# Side-chain preferences of a nanobody against a PLAT domain protein

## The target and its site

The target was a PLAT domain-containing protein from Synergistaceae, possibly a single domain of it. The site was a largely hydrophobic face of β-strands, bordered by loops carrying charged residues. The binder was a 120-residue nanobody (VHH), numbered sequentially rather than by an antibody scheme. All structures and effects on binding were computed, and none was measured.

Target sequence: MILEKDLIFCEGKELSGGDAATDVIDLVKGGDAIGDEMYFVGVCSAAGAGGTSAVFSLETSDASDFSTKKALYRSDEVTLAELTAGKKLFAVRVPRGCKRYLRGYIDVTGTFTAGKVDMFLVEGDHHSYEDL

Starting nanobody: QVQLQESGGGLVQAGGSLRLSCAASGSTSSIFLDGWYRQAPGKQRELLASITSRGRTIYADSVKDRFTISRDNAKNTVYLQINSLKPEDTAVYYCNSFVLSSEYGPHDYWGQGTQVTVSS

The two are predicted to dock like this:
């Protein structure tokens, strides 16, 4: 179980790269490795330009190459106007049903010439023991 | 719940500098993202800078060469250093904390604001 540690799918991932998967997080033991208070979070790390919108997903799979995948979460459409540097894009509690592997996925509409996103898992404030 | 208190605003001549502070109290362990915003009269509130719980800093293009966001975790305080001030920087500056709470879910908290006035 991963407690009190952020897990990174991407930092500074460019929207100009088009539709793309992020780095993969290997939970090893699947959903049991995710605590009750884990959040899938996205932040705009550089303002978007050129494109129209993006949709961000949390995907899971038993296969490390994601040949058999399931979308656990799909964001609302994030418009070009909403892709503002420093802005949180989404924050959702990780749903039940995590298999061994997790990744983020980015679907873009239009052709971006600028824009970067960070996507990661972060622990919320609920746990039975506080570490400092 | 989280309470935010800004300080450090005031009157300053163009070309000068100020350091704004945002002290957080309450259930601060769940703060994921802190941000500084400003609002001039008759304008919409504008995001200037953000800092994540991991310490990653992100800036609006309009201020990235003049403003620096930082965080002192021991004091639960986020700072905005604002340099080379111009009359167009005159605004009320607000801090915001985005919290990932198991009890209330994702939630924004705002300070009351601190006035920055830049004279020519």
């Amino acid at each position: 179980m991963i407690l009190e540690k952020d897990l990174i799918f991407c930092e500074g991932k460019e929207l100009s790269g088009g539709d793309a998967a992020t780095d993969v997080i290997d939970l090893v033991k699947g959903g049991d490795a995710i605590g009750d208070e884990m959040y899938f979070v996205g932040v705009c790390s550089a303002a978007g330009a050129g494109g129209t919108s993006a949709v961000f997903s949390l995907e899971t799979s038993d296969a490390s190459d994601f040949s058999t995948k399931k979308a656990l979460y799909r964001s609302d459409e994030v418009t070009l106007a909403e892709l503002t540097a420093g802005k949180k894009l989404f924050a959702v509690r990780v749903p039940r049903g995590c298999k061994r592997y997790l990744r983020g996925y980015i679907d873009v509409t239009g052709t971006f010439t600028a824009g970067k996103v960070d996507m990661f898992l972060v622990e919320g404030d609920h746990h039975s023991y506080e570490d400092l | 719940q989280v309470q935010l208190q800004e300080s450090g605003g005031g009157l300053v001549q163009a070309g000068g500098s100020l350091r704004l502070s945002c002290a957080a109290s309450g259930s601060t362990s769940s703060i994921f993202l802190d941000g500084w915003y400003r609002q001039a009269p008759g304008k919409q509130r504008e995001l200037l800078a953000s800092i994540t719980s991991r310490g990653r800093t992100i800036y609006a293009d309009s201020v990235k060469d003049r403003f620096t966001i930082s965080r002192d975790n021991a004091k639960n305080t986020v700072y905005l250093q604002i340099n080379s001030l111009k009359p167009e920087d005159t605004a009320v500056y607000y801090c915001n904390s985005f919290v990932l709470s198991s009890e209330y879910g994702p939630h924004d908290y705002w300070g009351q604001g601190t006035q920055v006035t830049v004279s020519s």

Each design was compared with the parent sequence, meaning the best one up to that point. All substitutions were in the nanobody.

## Contacts around the central strands

In the first design, p.Ser30Thr + p.Asp108Ala, predicted affinity fell sharply. Ser30 in CDR1 had rested against target Asp125, and Asp108 in CDR3 had formed a salt bridge with target Lys88. Alanine cannot supply that charge, but no reliable complex emerged to show which change mattered.

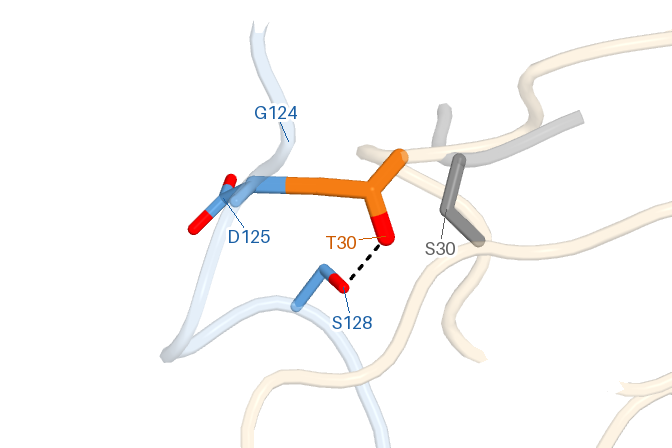
The p.Ser30Thr substitution near target Asp125, with the old side chain in gray, the new one in orange and target residues in blue. The close-ups each come from a single predicted structure, whose polar contacts are dashed; the text goes by what most predictions agree on, which may be fewer bonds.

The design p.Phe32Thr + p.Ser101Gln was predicted to bind far worse. Phe32 in CDR1 had covered target Val41, Val43, Phe120 and Val122, while Ser101 in CDR3 made a backbone hydrogen bond to target Tyr39. The new binding mode was uncertain, although a small, polar threonine would plausibly leave that hydrophobic patch poorly covered.

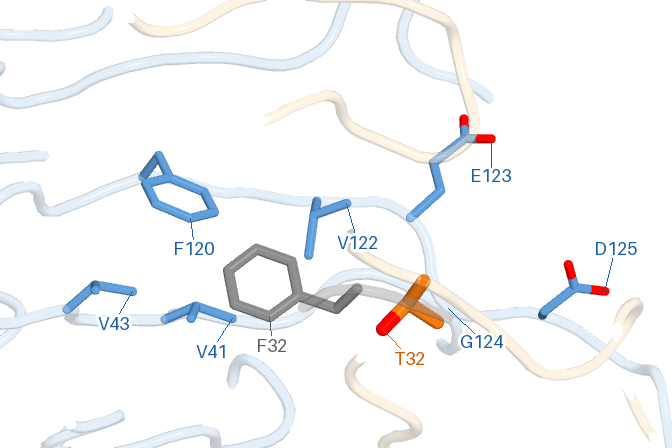
The p.Phe32Thr substitution with target Val41, Val43, Phe120 and Val122.

A large predicted loss of affinity followed p.Ser29Leu + p.Leu33Lys + p.Gly105Arg, and the nanobody could not be placed with confidence. Ser29 and Gly105 had only grazed the target, whereas Leu33 lay against target Lys88. A lysine there may have introduced charge repulsion.

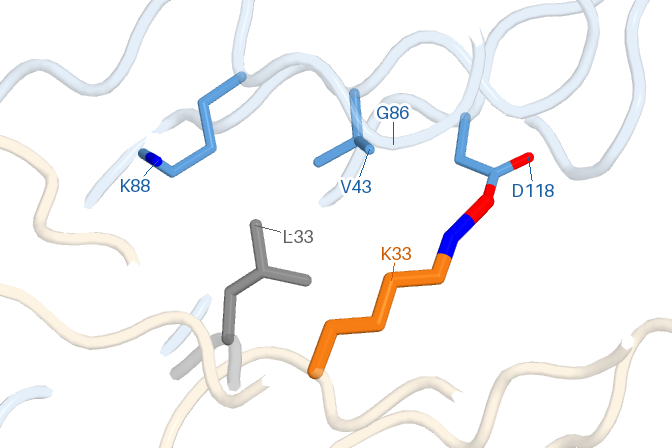
The p.Leu33Lys substitution with target Lys88 and Gly86.

With p.Ser30Val + p.Ser102Arg + p.Asp108Ile, predicted affinity decreased steeply, again without a dependable structure. Ser102 in CDR3 had touched target Glu37 and hydrogen-bonded to target Asp125. The design also removed the hydroxyl at position 30 and the charge facing target Lys88, so the cause could not be isolated.

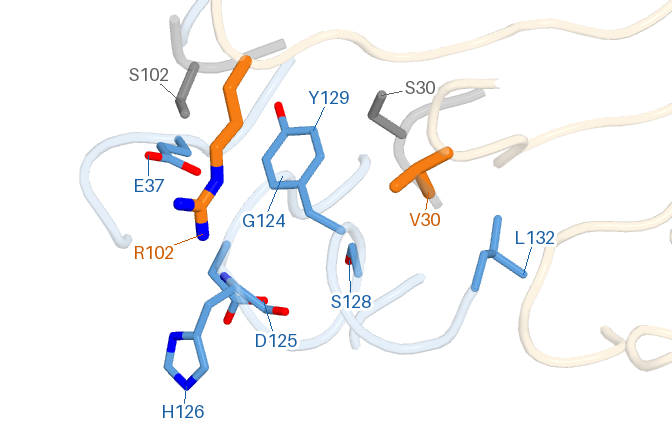
The p.Ser102Arg and p.Ser30Val substitutions with target Glu37 and Asp125.

The pair p.Arg54Glu + p.Pro106Gly also lowered predicted affinity greatly. Arg54 in CDR2 had lain against target Asp6 and Ile8, and Pro106 in CDR3 against target Tyr39 and Ala91. No trustworthy complex was obtained, but glutamate may have been repelled by the acidic surface, and glycine may have loosened CDR3.

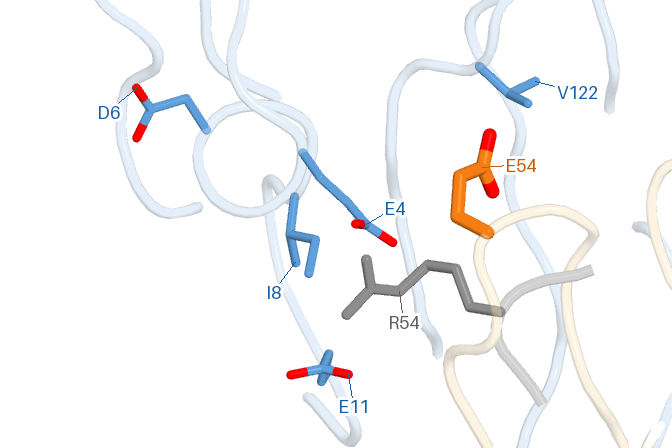
The p.Arg54Glu substitution with target Glu4, Asp6 and Ile8.

## The acidic rim and the CDR2 edge

For p.Leu33Ser + p.Ser102Arg, predicted affinity rose. Arg102 gave up serine's hydrogen bonds to target Asp125 and formed salt bridges with target Asp36 and Glu37, while Ser33 kept only a faint contact with target Lys88. Elsewhere, nanobody Arg56 gained a salt bridge to target Glu11, and Asp108 lost its own. A long, positive side chain probably suited the acidic rim, so arginine alone was unlikely to explain its earlier poor showing. This design became the parent sequence.

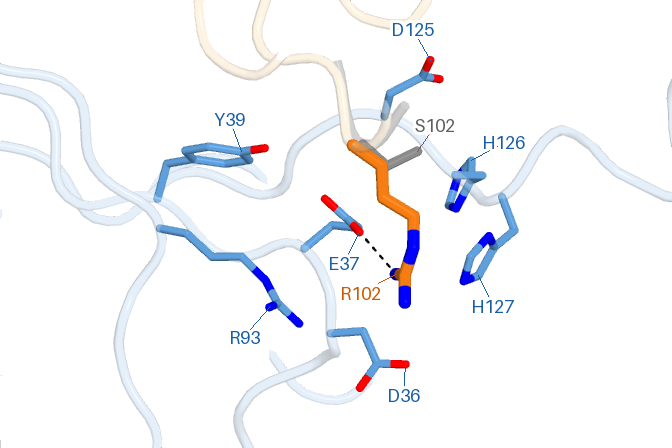
The p.Ser102Arg substitution with target Asp36, Glu37 and Asp125.

Predicted affinity decreased with p.Arg56Lys + p.Ile58Tyr, both in CDR2. Lys56 kept the salt bridges to target Glu11 and Asp118 but lacked arginine's packing against them. Tyr58 traded target Ala85 for Val43 and Asp118, hydrogen-bonding to the latter, while nanobody Leu100 lost touch with target Val122. The lost packing may have outweighed the new bond, and the parent was retained.

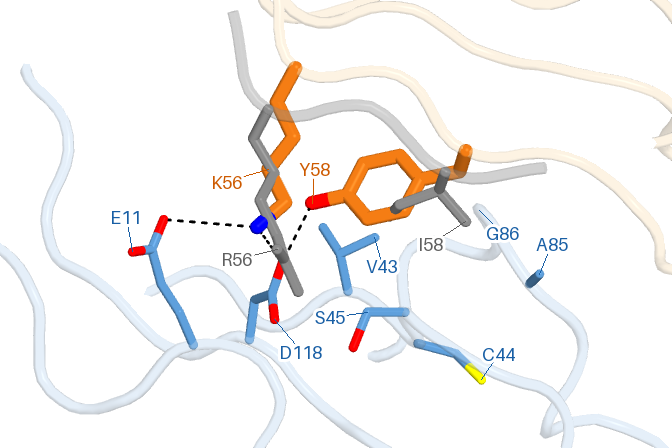
The p.Ile58Tyr and p.Arg56Lys substitutions with target Glu11, Val43 and Asp118.

The design p.Phe32Trp + p.Ser33Leu + p.Ile58Tyr was predicted to bind better. Trp32 still covered the target's valines and reached Lys88 in place of Phe120, and the restored Leu33 again leaned on Lys88. Tyr58 spanned target Val43, Ser45 and Gly86 and hydrogen-bonded to Asp118, which lost its salt bridge with Arg56. Nanobody Leu47 and Ser50 also regained contact with the target's Gly86–Lys87 loop. Larger side chains probably filled the face more fully, though none could be credited alone. All three were carried forward.

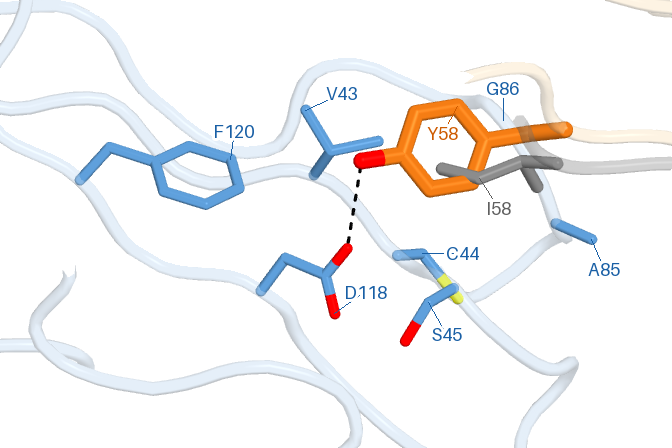
The p.Ile58Tyr substitution with target Val43, Ser45, Gly86 and Asp118.

## CDR3 and its neighbours on the hydrophobic face

Predicted affinity fell heavily with p.Arg56Thr + p.Leu100Met. Arg56 had formed salt bridges with target Asp6 and Glu11 and lain against Phe120, whereas the short, neutral threonine hardly reached the target. Met100 in CDR3 met target Tyr39, Val41 and Val122 but lacked leucine's backbone hydrogen bond to Asp125. The lost polar contacts offered a likely explanation.

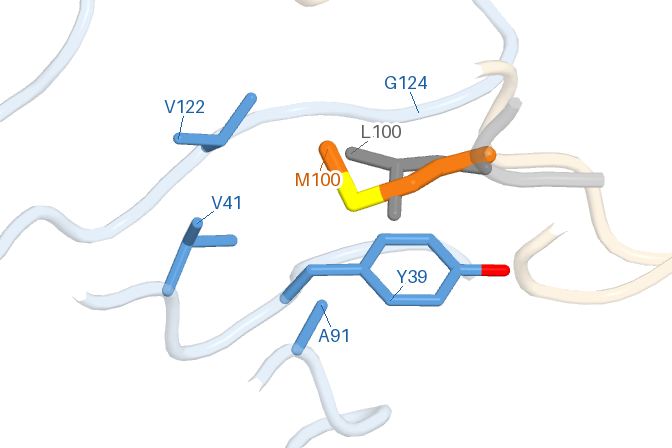
The p.Leu100Met substitution with target Tyr39, Val41 and Val122.

The combination p.Tyr59Val + p.Leu100Arg was predicted to bind much worse and yielded no credible binding mode. Tyr59 in CDR2 had only brushed target Ala85, while Leu100 had sat against target Tyr39 and Gly124. Placing a charge on the hydrophobic face was therefore the more likely cost.

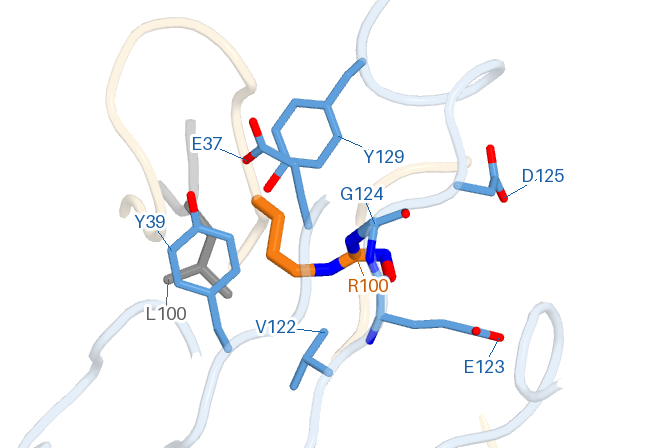
The p.Leu100Arg substitution with target Tyr39, Val122 and Gly124.

With p.Arg56Lys + p.Phe98Tyr + p.Arg102Tyr, predicted affinity was essentially unchanged. Lys56 paired with target Glu11 and Asp118, and Tyr98 in CDR3 kept target Lys88 but lost Ala91. Tyr102 exchanged the salt bridge to target Glu37 for packing against Glu37, Arg93 and Tyr129. Gains and losses may have cancelled, and the parent sequence stayed.

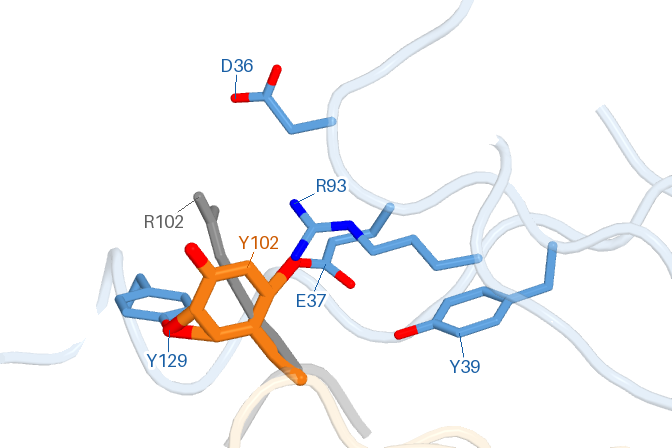
The p.Arg102Tyr substitution with target Glu37, Arg93 and Tyr129.

Predicted affinity increased with p.Asp34Thr + p.Phe98Leu. Neither residue at position 34 in CDR1 made a steady target contact, and Leu98 touched target Lys88 and Ala91 just as phenylalanine had, so these contacts did not explain the gain. The effect may have been indirect, since nanobody Trp32 left target Lys88, met Phe120 and hydrogen-bonded to Asp6, which lost its salt bridge with Arg56. Both substitutions entered the parent sequence.

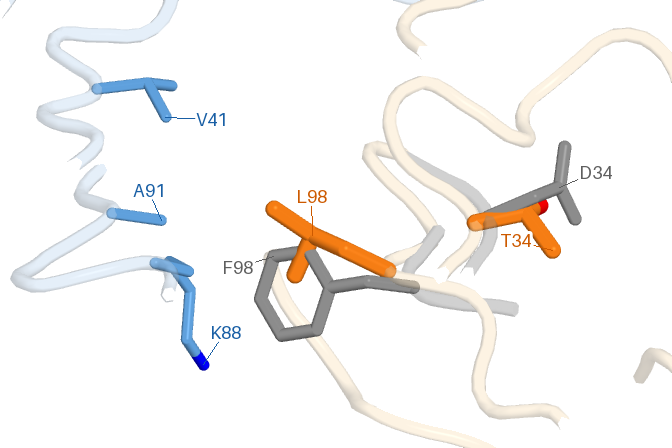
The p.Phe98Leu and p.Asp34Thr substitutions with target Val41, Lys88 and Ala91.

The design p.Ser29Asp + p.Arg54Tyr + p.Leu100Tyr was predicted to bind worse. Asp29 lost serine's hydrogen bond to target Asp125, perhaps through repulsion, and Tyr54 lost arginine's hold on the target's Glu4 backbone and on Lys5. Tyr100 hydrogen-bonded to target Glu37 but left Val122. The nanobody shifted, and its Trp32 parted from target Asp6 and Val43, which probably added to the loss.

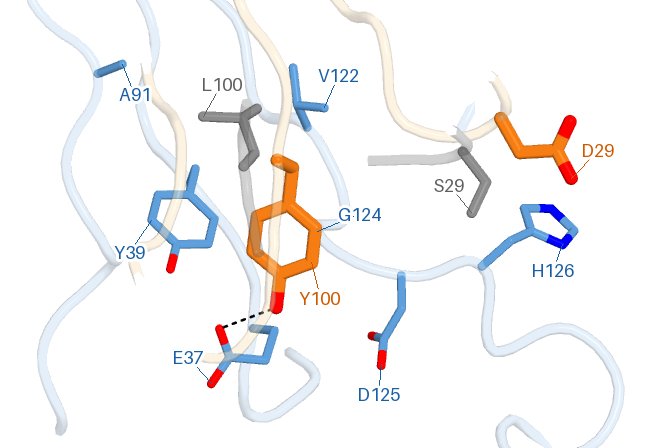
The p.Leu100Tyr and p.Ser29Asp substitutions with target Glu37, Tyr39 and Asp125.

For p.Arg54Thr + p.Leu100Gly, predicted affinity dropped markedly, and the arrangement of the complex was unresolved. Threonine was probably too short to reach target Glu4 as Arg54 had, and glycine offered no side chain to cover target Tyr39 and Val122.

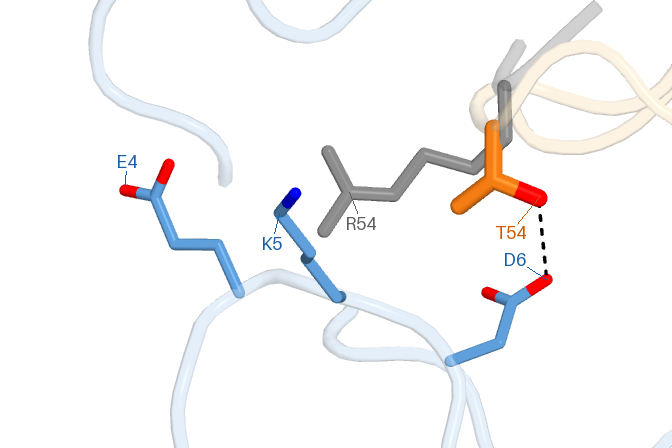
The p.Arg54Thr substitution with target Glu4, Lys5 and Asp6.

A large decrease in predicted affinity accompanied p.Arg56Phe + p.Tyr59Gln + p.Leu100Ile, which gave no reliable structure. Phenylalanine could not replace the salt bridge from Arg56 to target Glu11, while Tyr59 had little contact to lose. Isoleucine remained hydrophobic, but its branching may have fitted target Tyr39 and Val122 less well.

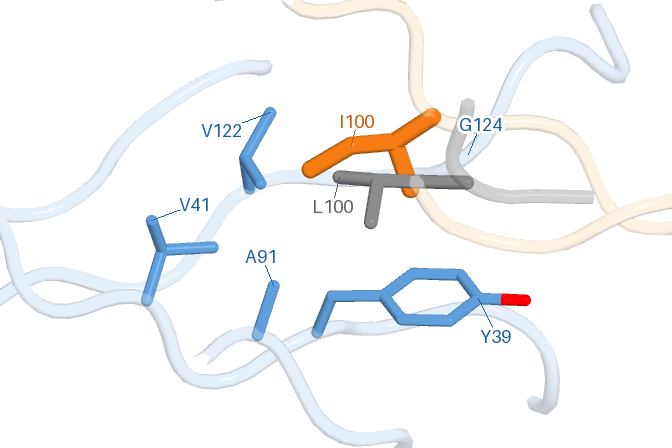
The p.Leu100Ile substitution with target Tyr39, Val41 and Val122.

## The flanks of the site

With p.Ser30Thr + p.Tyr58Glu, the nanobody was predicted to bind far worse and could not be positioned reliably. Glutamate removed the ring covering target Val43 and would have set a negative charge beside target Asp118. Thr30, replacing the serine next to target Asp125, may also have contributed.

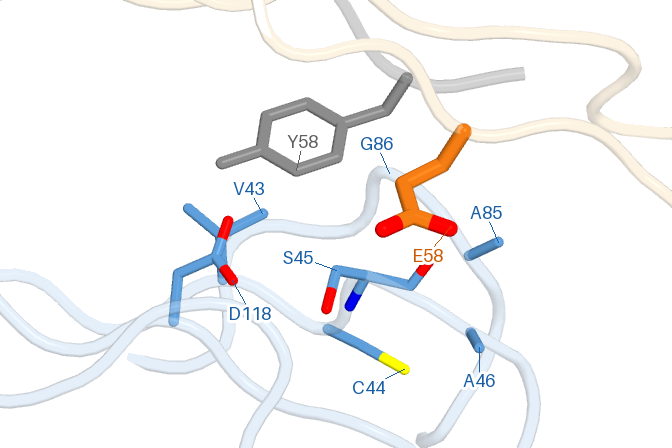
The p.Tyr58Glu substitution with target Val43, Ser45 and Asp118.

Predicted affinity fell steeply for p.Ser29Val + p.Trp32Phe + p.Pro106Tyr, leaving the binding mode uncertain. Valine and phenylalanine lacked the groups with which Ser29 and Trp32 had hydrogen-bonded to target Asp125 and Asp6. Phenylalanine had served in earlier parents, however, so losing proline's fit against target Tyr39, Ala91 and Val92 may have mattered more.

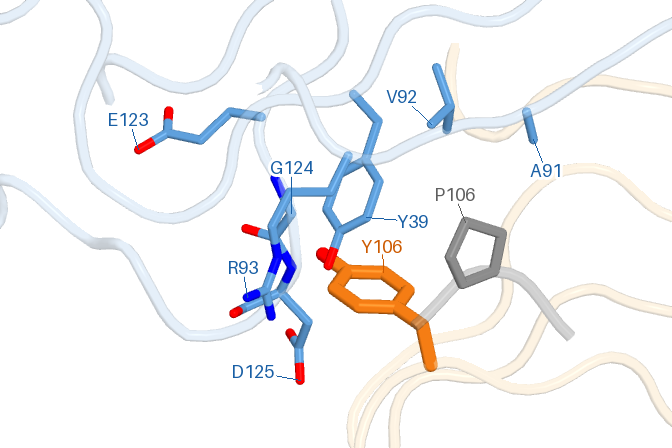
The p.Pro106Tyr substitution, laid onto the parent's pose, with target Tyr39, Ala91 and Val92.

The design p.Ser50Thr + p.Pro106Leu + p.Asp108His greatly decreased predicted affinity and gave no convincing complex. Ser50 in CDR2 had hydrogen-bonded to the backbone of target Gly86, and Asp108 had once more been paired with target Lys88. Disturbing these contacts, or losing proline's constraint on CDR3, could have been responsible.

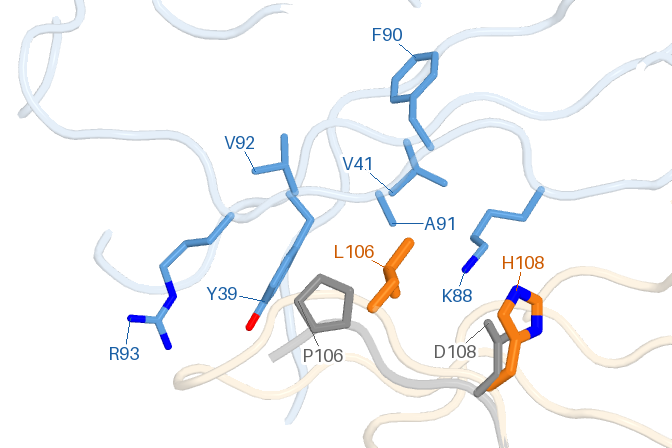
The p.Pro106Leu and p.Asp108His substitutions, laid onto the parent's pose, with target Tyr39, Lys88 and Ala91.

## The interface as a whole

The best design carried p.Phe32Trp + p.Asp34Thr + p.Ile58Tyr + p.Phe98Leu + p.Ser102Arg. It was predicted to bind far better than the starting nanobody, with a confidently modelled interface.

Final nanobody: QVQLQESGGGLVQAGGSLRLSCAASGSTSSIWLTGWYRQAPGKQRELLASITSRGRTYYADSVKDRFTISRDNAKNTVYLQINSLKPEDTAVYYCNSLVLSREYGPHDYWGQGTQVTVSS

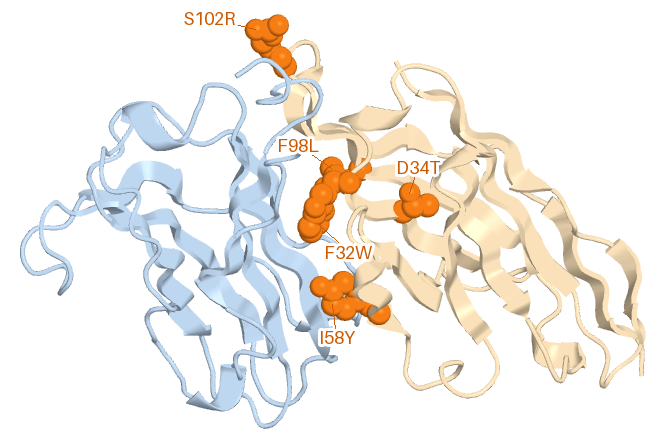
The whole final complex, with the target in pale blue, the nanobody in pale orange and side chains that differ from the start as orange spheres.

Because substitutions always came in groups, preferences at single positions remained inferences. At the centre, the predictions favored a large aromatic at nanobody position 32 over target Val41, Val43, Phe120 and Val122, with Leu100 and Pro106 beside target Tyr39. They also favored Tyr58 reaching target Asp118, and Leu98 near target Lys88 and Ala91 in combination with Thr34. Around the rim, they favored long, positive side chains at 54, 56 and 102 facing the target's acidic residues, although Lys56 and Tyr102 were tolerated in one combination.

The predictions argued against a small polar residue at 32, negative charge at 29, 54 or 58, positive charge at 33 and loss of the charge at 56. Every design that replaced Ser30, Leu100, Pro106 or Asp108 was predicted to bind worse, so these residues were best left in place.